A tryptophan marked the binding site on the target, a PDZ domain-containing protein. It lay beside a phenylalanine in an aromatic patch, and the site extended across neighbouring loops to a helix bearing another phenylalanine and an arginine. All structures were computed, and each statement about binding is a prediction drawn from a modelled interface, not a measurement.

Target sequence: MAGQISVFIRAGDPECEALLRYLDQRGLAYTTRDVTADPSASAILFGRLGRVAVPALIIDDRMIVGFDPVQLARFLPRPDDDGPGVSFGAAVRAVTIDIAKDRGLPAAFGVEVGPVHEASPAAEAAIRTGDVITAIGGYTLTGGAEQFRTAVAGRRPGDTMILTVWRDGAFVVCTVEFPREPAETTASAETPPAEDRGDTDS

Starting binder sequence: SEDEEFARQAKGHLKKLDLKDPDAEEIIADLAYNFRKRIRNAKTEARRKRLLSLAKEAFGVKVSPERLERILKFISQ

Co-folded model of the target and the binder:
Amino acid sequence: MAGQISVFIRAGDPECEALLRYLDQRGLAYTTRDVTADPSASAILFGRLGRVAVPALIIDDRMIVGFDPVQLARFLPRPDDDGPGVSFGAAVRAVTIDIAKDRGLPAAFGVEVGPVHEASPAAEAAIRTGDVITAIGGYTLTGGAEQFRTAVAGRRPGDTMILTVWRDGAFVVCTVEFPREPAETTASAETPPAEDRGDTDS
Amino acid sequence: SEDEEFARQAKGHLKKLDLKDPDAEEIIADLAYNFRKRIRNAKTEARRKRLLSLAKEAFGVKVSPERLERILKFISQ
């Protein structure tokens, strides 16, 4: 269920070598882009970080700069993590150049939201058909629909996703919550939880 | 200043960018978002206006006037 790991490196850099060795020792697959051999890789990092800092690891919707084993352990897939998945409640598609122009976006990036299923996590987060999701958390969504689907696939019941949405020429922040509790009993009405979720849990 | 150094380097990357490059849309999106983030974090109107002016100069070396207008509207939201 883990997404792809991409690592920006500089050949010969000891910290880069340490990160790749760490990934190899854990049996994790990854791809690399060398910022000295690939000017686009340098420009991507500069756009994201404001500097060309290596190593930089991207997994799903997250970026880790430097060799930080504590953050790596938190965000990298574990070998046995097969827990139950979640559903977002809408299909997405890549934003094309024509869609970007039509919606007033600076570039073709993000994903456009299709029909939103009633009572889904997307619907509960006030996401609407035709929205463009431009970022997840603080990270620009530039890997298209596959990046978004992979980010959802990495979520579990009880998780959240904070989405930056472009709607009608303005930004809206939507917090998607994936429910922890399965629908279990409708006969148990003694404790209606109507306000349990409305209390400041954002 | 730090803003002017960022914008100078952004302009440098944009000057070299080939718009037909498969990564071009991602690079423009990331730079636009970074300028937006800086503007949203600015504590004074003077800094926000300066950042907008710097973004106009940086993106203006590469993109059409119509696309520049979209970029500037986006980063000011």
């Amino acid at each position: 269920m883990a997404g792809q790991i991409s690592v920006f490196i500089r050949a010969g850099d000891p910290e880069c070598e340490a990160l790749l060795r760490y990934l190899d020792q854990r049996g994790l697959a990854y791809t690399t882009r060398d910022v000295t051999a690939d000017p686009s890789a340098s420009a991507i990092l500069f756009g994201r970080l404001g500097r060309v800092a290596v190593p930089a690891l991207i997994i799903d919707d997250r970026m880790i700069v430097g060799f930080d084993p504590v953050q790596l352990a938190r965000f990298l897939p574990r070998p046995d993590d097969d827990g139950p998945g979640v559903s977002f409640g809408a299909a997405v598609r890549a934003v094309t150049i024509d869609i970007a122009k039509d919606r007033g976006l600076p570039a073709a990036f993000g994903v456009e939201v299709g029909p939103v299923h009633e009572a889904s996590p997307a619907a509960e987060a006030a996401i609407r058909t035709g929205d463009v999701i431009t970022a997840i958390g603080g990270y620009t969504l530039t890997g298209g629909a596959e990046q978004f689907r992979t980010a959802v696939a990495g979520r579990r019941p009880g998780d959240t996703m904070i989405l930056t949405v472009w709607r009608d020429g303005a930004f809206v922040v939507c917090t998607v919550e994936f429910p922890r509790e399965p629908a279990e009993t409708t006969a148990s009405a003694e404790t209606p939880p109507a306000e349990d979720r409305g209390d400041t849990d954002s | 200043s730090e803003d002017e150094e960022f914008a100078r380097q952004a302009k440098g990357h944009l000057k070299k960018l080939d718009l037909k490059d498969p990564d071009a849309e991602e690079i423009i999106a990331d730079l636009a978002y970074n300028f937006r983030k800086r503007i949203r974090n600015a504590k004074t109107e003077a800094r926000r206006k300066r950042l907008l002016s710097l973004a106009k100069e940086a993106f203006g070396v590469k993109v059409s006037p119509e696309r520049l207008e979209r970029i500037l509207k986006f980063i000011s939201q």

The binder engaged this site through helices 1, 2 and 4. Each step introduced substitutions into the reference, the best design so far, and was compared with it.

## Step 1: N34Q

Binder N34, in helix 2, hydrogen-bonded to the backbone of target G47. When N34Q was tried, predicted binding dropped, and the reference stood. The longer glutamine bonded to the backbones of both G47 and R48, so the contacts did not explain the decline.

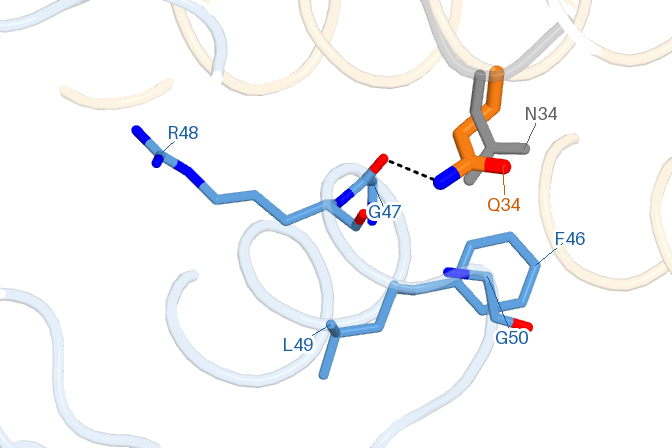
N34Q near target G47 and R48, with the old side chain gray, the new one orange and target residues blue. The close-ups each come from a single predicted structure, whose polar contacts are dashed; a bond that most other predictions lack is treated as absent in the text.

## Step 2: D30S and I71G

Binder D30, in helix 2, lay against target G47 and R48 and formed a salt bridge with the latter; I71, in helix 4, rested on target P106. Together, D30S and I71G reduced modelled binding and were discarded. Serine kept only G47 and glycine scarcely reached P106, although binder Q77 gained target A170. Lost packing was a plausible cause at either position, and glycine may also have loosened the helix.

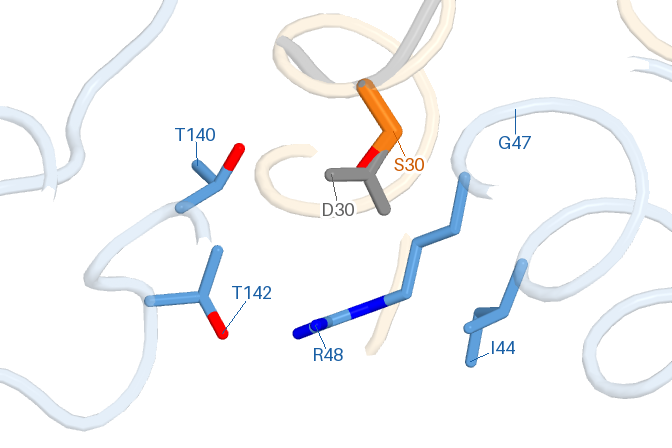
D30S with target I44, G47, R48 and T140.

## Step 3: E25W and D30E

Binder E25, in helix 2, touched target A107 and A108 and hydrogen-bonded to the A108 backbone, while D30 paired with target R48. For E25W with D30E, binding was expected to fall sharply, and neither was kept. The complex could not be modelled reliably. Both side chains grew, which may have crowded the interface, but their effects could not be separated.

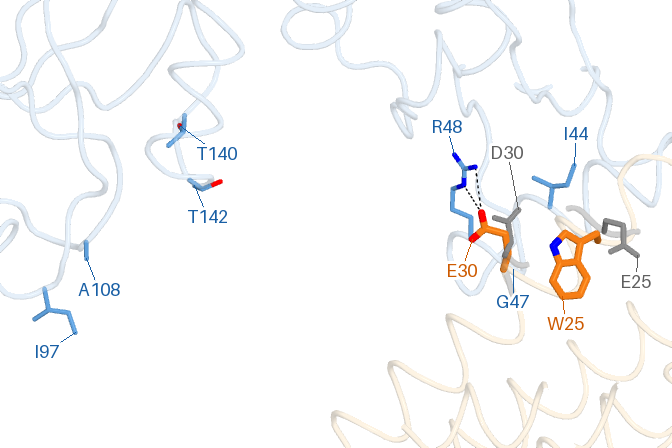
D30E and E25W with target G47, R48, I97 and A108.

## Step 4: D21E and R70F

Binder D21, in a loop, hydrogen-bonded to target S40. R70, in helix 4, contacted target K101 and G104 and bonded to the L105 backbone. The D21E/R70F variant was classed as strongly affinity-reducing in the prediction and was rejected. Glutamate found no stable partner, while phenylalanine kept the packing but could not donate a hydrogen bond. Either missing bond may have contributed.

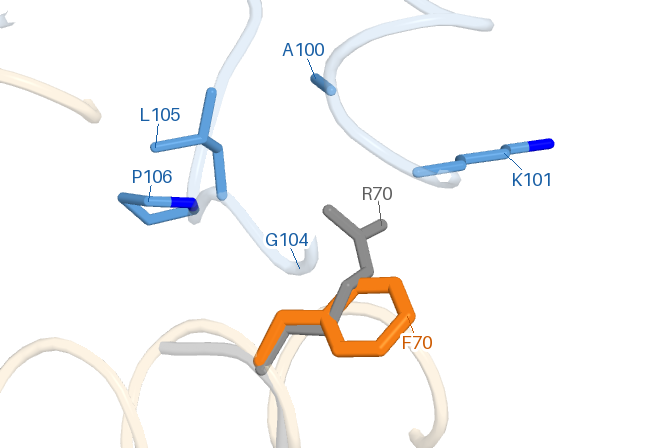
R70F with target K101, G104 and L105.

## Step 5: R36H

Binder R36, in helix 2, leaned on target F171. With R36H, computed affinity rose, and this variant became the reference. Histidine still touched F171, while binder Y33 lost its contacts with target F109 and T134. The contacts offered no clear explanation, though a shorter, largely uncharged side chain may have suited the aromatic patch.

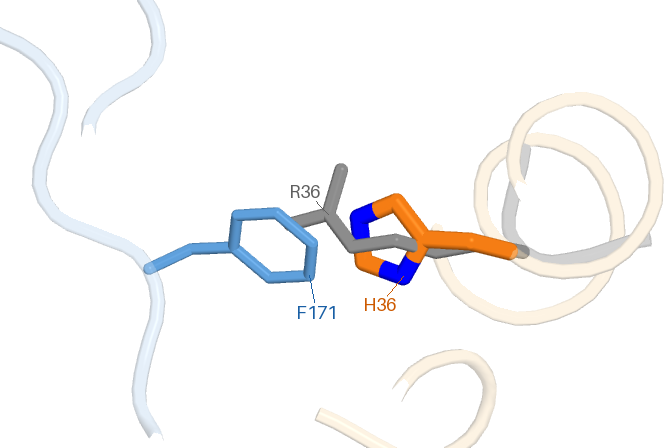
R36H beside target F171.

## Step 6: R67I and R70T

In helix 4, binder R67 and R70 hydrogen-bonded to the backbones of target P106 and L105, respectively; R70 also touched K101 and G104. When R67I and R70T were tried, predicted binding dropped steeply, and both were set aside. Isoleucine only grazed P106, and threonine retained just G104. Binder Y33 regained target F109 and T134 but lost A135, binder A32 left P106, and binder E26 lost its bond to target T142. The loop's backbone carbonyls probably favoured long hydrogen-bond donors.

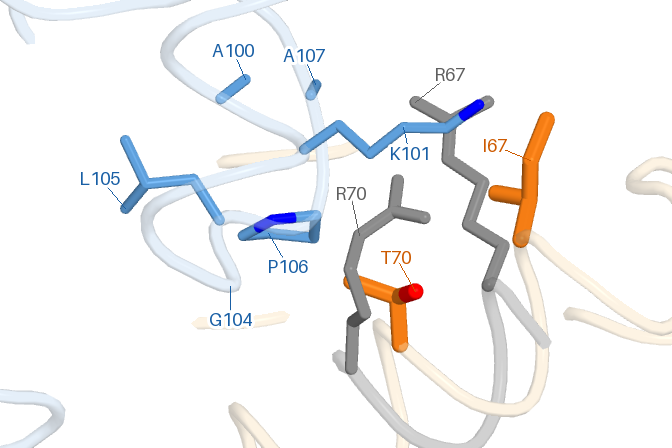
R67I and R70T along target K101, G104, L105 and P106.

## Step 7: H13Y

Binder H13, in helix 1, sat against S42, A43 and F46 on the target helix. H13Y left modelled binding essentially as it was and was not adopted. Tyrosine touched the same residues, suggesting that either ring could cover this surface.

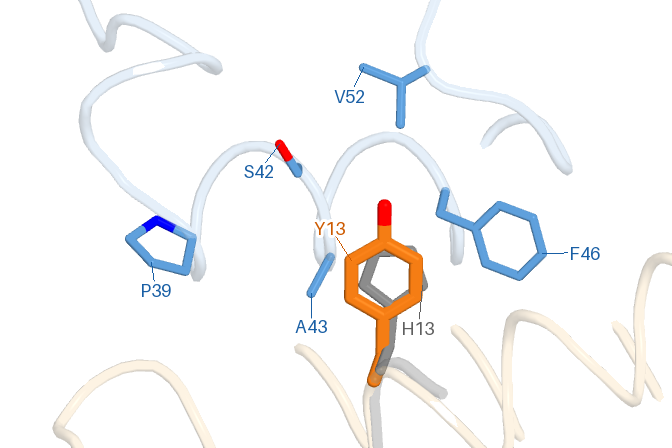
H13Y with target S42, A43 and F46.

## Step 8: D30V and A32S

In the current reference, binder D30 contacted target G47, formed its salt bridge with R48 and hydrogen-bonded to T140. A32, also in helix 2, touched target P106. For D30V with A32S, binding was expected to rise greatly, and both were carried forward.

Valine nestled against target I44, G47, R48 and T140, serine stayed on P106, and binder Y33 recovered target F109 and its bond to T134. A compact nonpolar group may have filled this spot without the cost of stripping water from a carboxylate, consistent with the earlier variants carrying polar serine or longer glutamate there. Neither substitution was tested alone, however, so the credit belonged to the pair.

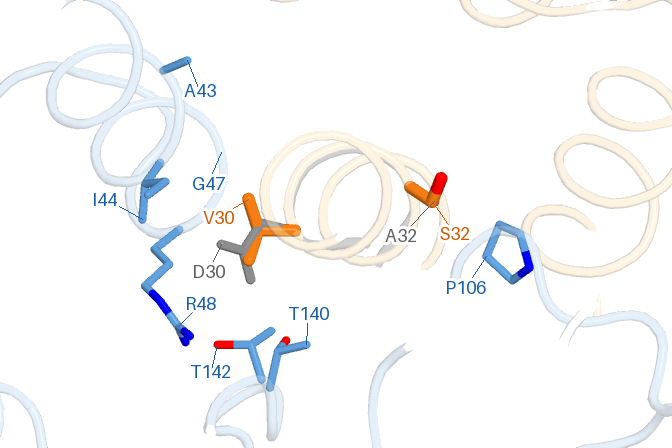
D30V and A32S with target I44, G47, R48, P106 and T140.

## Step 9: H13Y

Binder H13 still lay against target S42, A43 and F46. Repeated in the new background, H13Y was classed as affinity-enhancing in the prediction and joined the reference. Its partners were again unchanged. The larger ring may have covered them better once helix 2 was altered, but the contacts did not show why the two attempts differed.

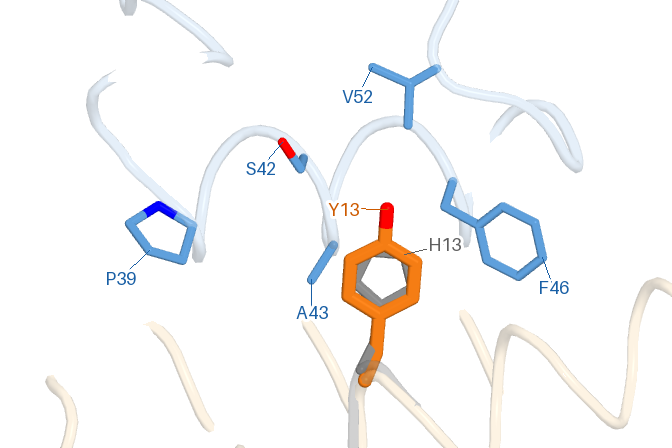
H13Y with target P39, S42, A43 and F46.

## Step 10: Q77I

Binder Q77, the last residue of the chain, touched target W166 and F171. With Q77I, computed affinity held steady, and glutamine stayed. Isoleucine met the same rings, while binder Y33 lost F171. Added hydrophobicity at this edge apparently brought no net benefit.

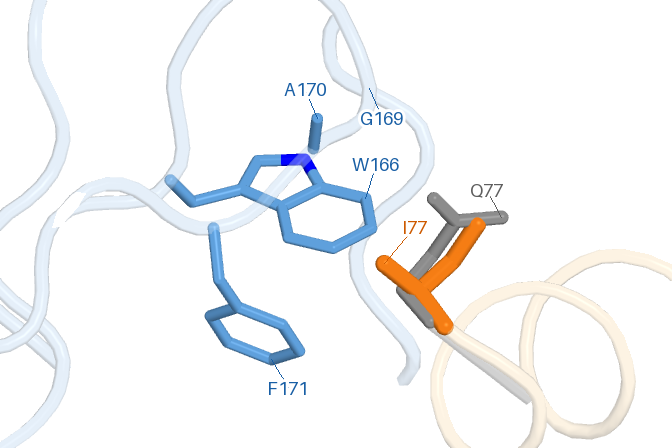
Q77I beside target W166 and F171.

## Step 11: H36N

Binder H36 rested on target F171. When H36N was tried, predicted binding was little changed, and histidine was retained. Asparagine kept the contact, suggesting that a ring was unnecessary and that a compact, neutral side chain sufficed.

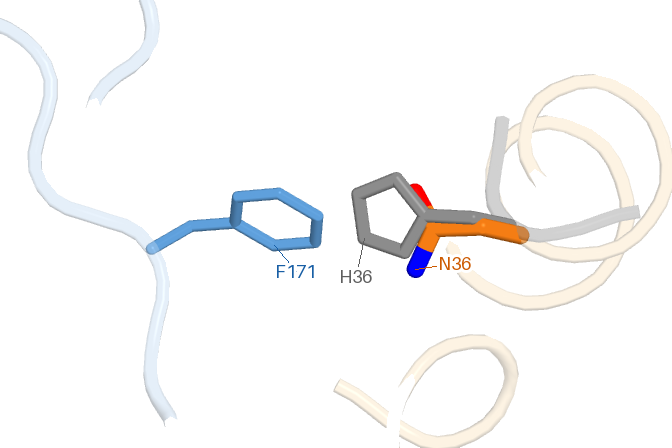
H36N beside target F171.

## Step 12: D23L

Binder D23, early in helix 2, formed a salt bridge with target R33 and touched S40 and I44, but lay near the like-charged target D38. D23L reduced modelled binding and was discarded. Leucine touched only S40. Losing the salt bridge probably outweighed any relief from repulsion.

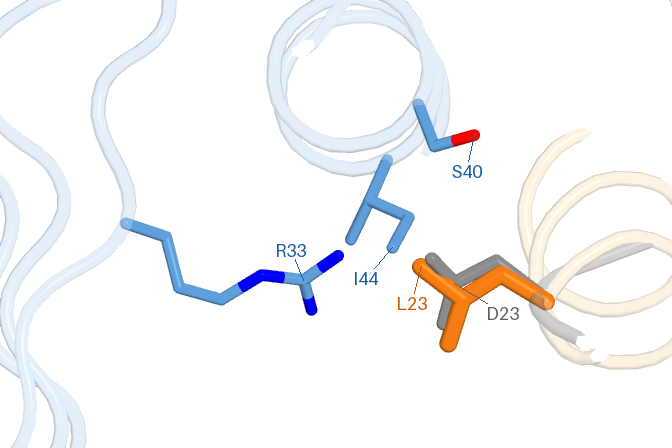
D23L with target R33, S40 and I44.

## Step 13: I27M

Binder I27, in helix 2, packed against target S40 and A43. For I27M, binding was expected to fall, so isoleucine remained. Methionine kept only A43, and binder V30 lost target I44, although binder I28 gained target P106. The flexible, unbranched chain may have seated the two helices less snugly.

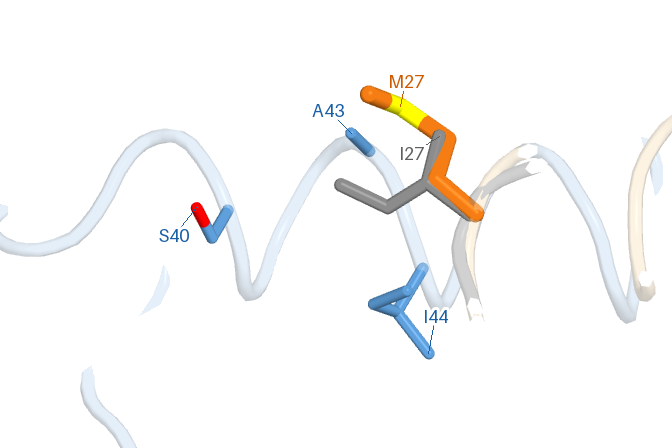
I27M with target S40, A43 and I44.

## Step 14: D23E

Binder D23 still paired with target R33, touched S40 and I44, and sat near D38. D23E was classed as affinity-neutral in the prediction and was not taken up. Glutamate preserved the salt bridge and the S40 contact, and binder Y13 gained a hydrogen bond to target S42. Since glutamate and leucine both lost I44, their different outcomes pointed to negative charge as the useful feature.

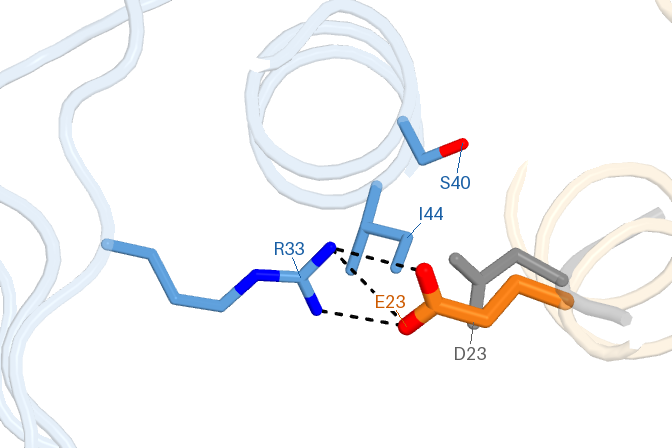
D23E with target R33, S40 and I44.

## Step 15: I27Y and I71L

Binder I27 touched target S40 and A43, and I71 lay on target P106. With I27Y and I71L, computed affinity fell markedly, and the reference was unchanged. Leucine kept P106, whereas tyrosine left S40 to contact A43, I44 and G47. Binder E25, V30 and L31 lost packing against target A108, I44 and F46, respectively. The bulky ring may have displaced helix 2, although a contribution from I71L could not be excluded.

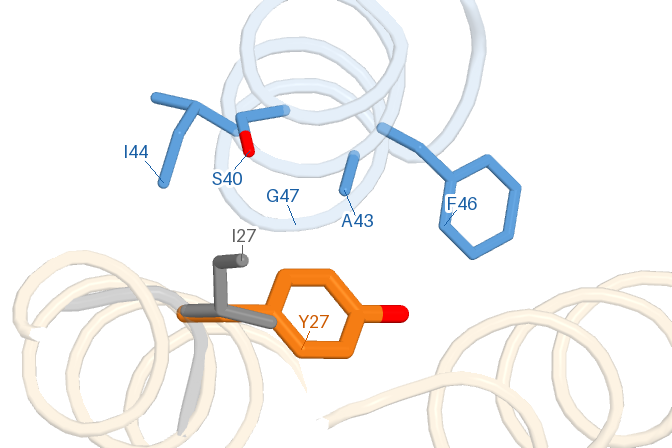
I27Y with target S40, A43, I44 and G47.

## Final design and target preferences

The best design was the reference established in step 9. It carried H13Y, D30V, A32S and R36H, had a confidently modelled interface, and was predicted to bind far better than the starting binder.

Final binder sequence: SEDEEFARQAKGYLKKLDLKDPDAEEIIAVLSYNFHKRIRNAKTEARRKRLLSLAKEAFGVKVSPERLERILKFISQ

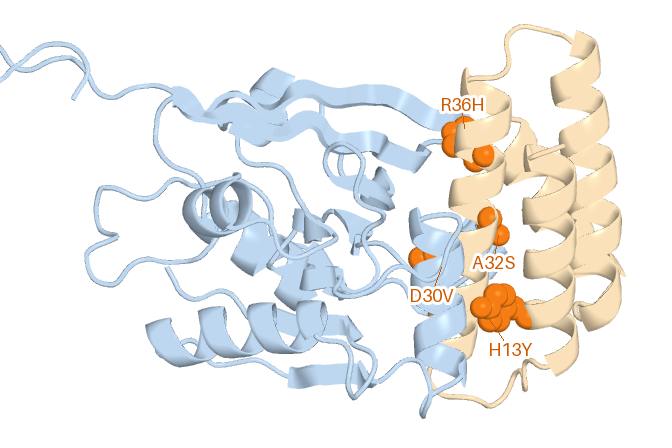
The whole final complex, with the target pale blue, the binder pale orange and the side chains that differ from the start as orange spheres.

Along the target helix, the predictions favoured compact, branched nonpolar side chains at binder positions 27 and 30, the latter together with serine at 32, and tyrosine at 13 in that background. They also favoured an acid at 23 facing target R33, asparagine at 34 near the target G47 backbone, and histidine or asparagine at 36 against target F171.

Paired substitutions gave less direct support for keeping binder D21, E25, I71 and the backbone-bonding R67 and R70. Binder F6, L31, Y33 and F74 supplied packing against the target's aromatic residues and E26 paired with target R48, but none was varied.

The predictions argued against longer or bulkier side chains in the close-fitting middle of helix 2, against removing the charge at position 23, and against giving up hydrogen bonds to the backbone of target L105 and P106.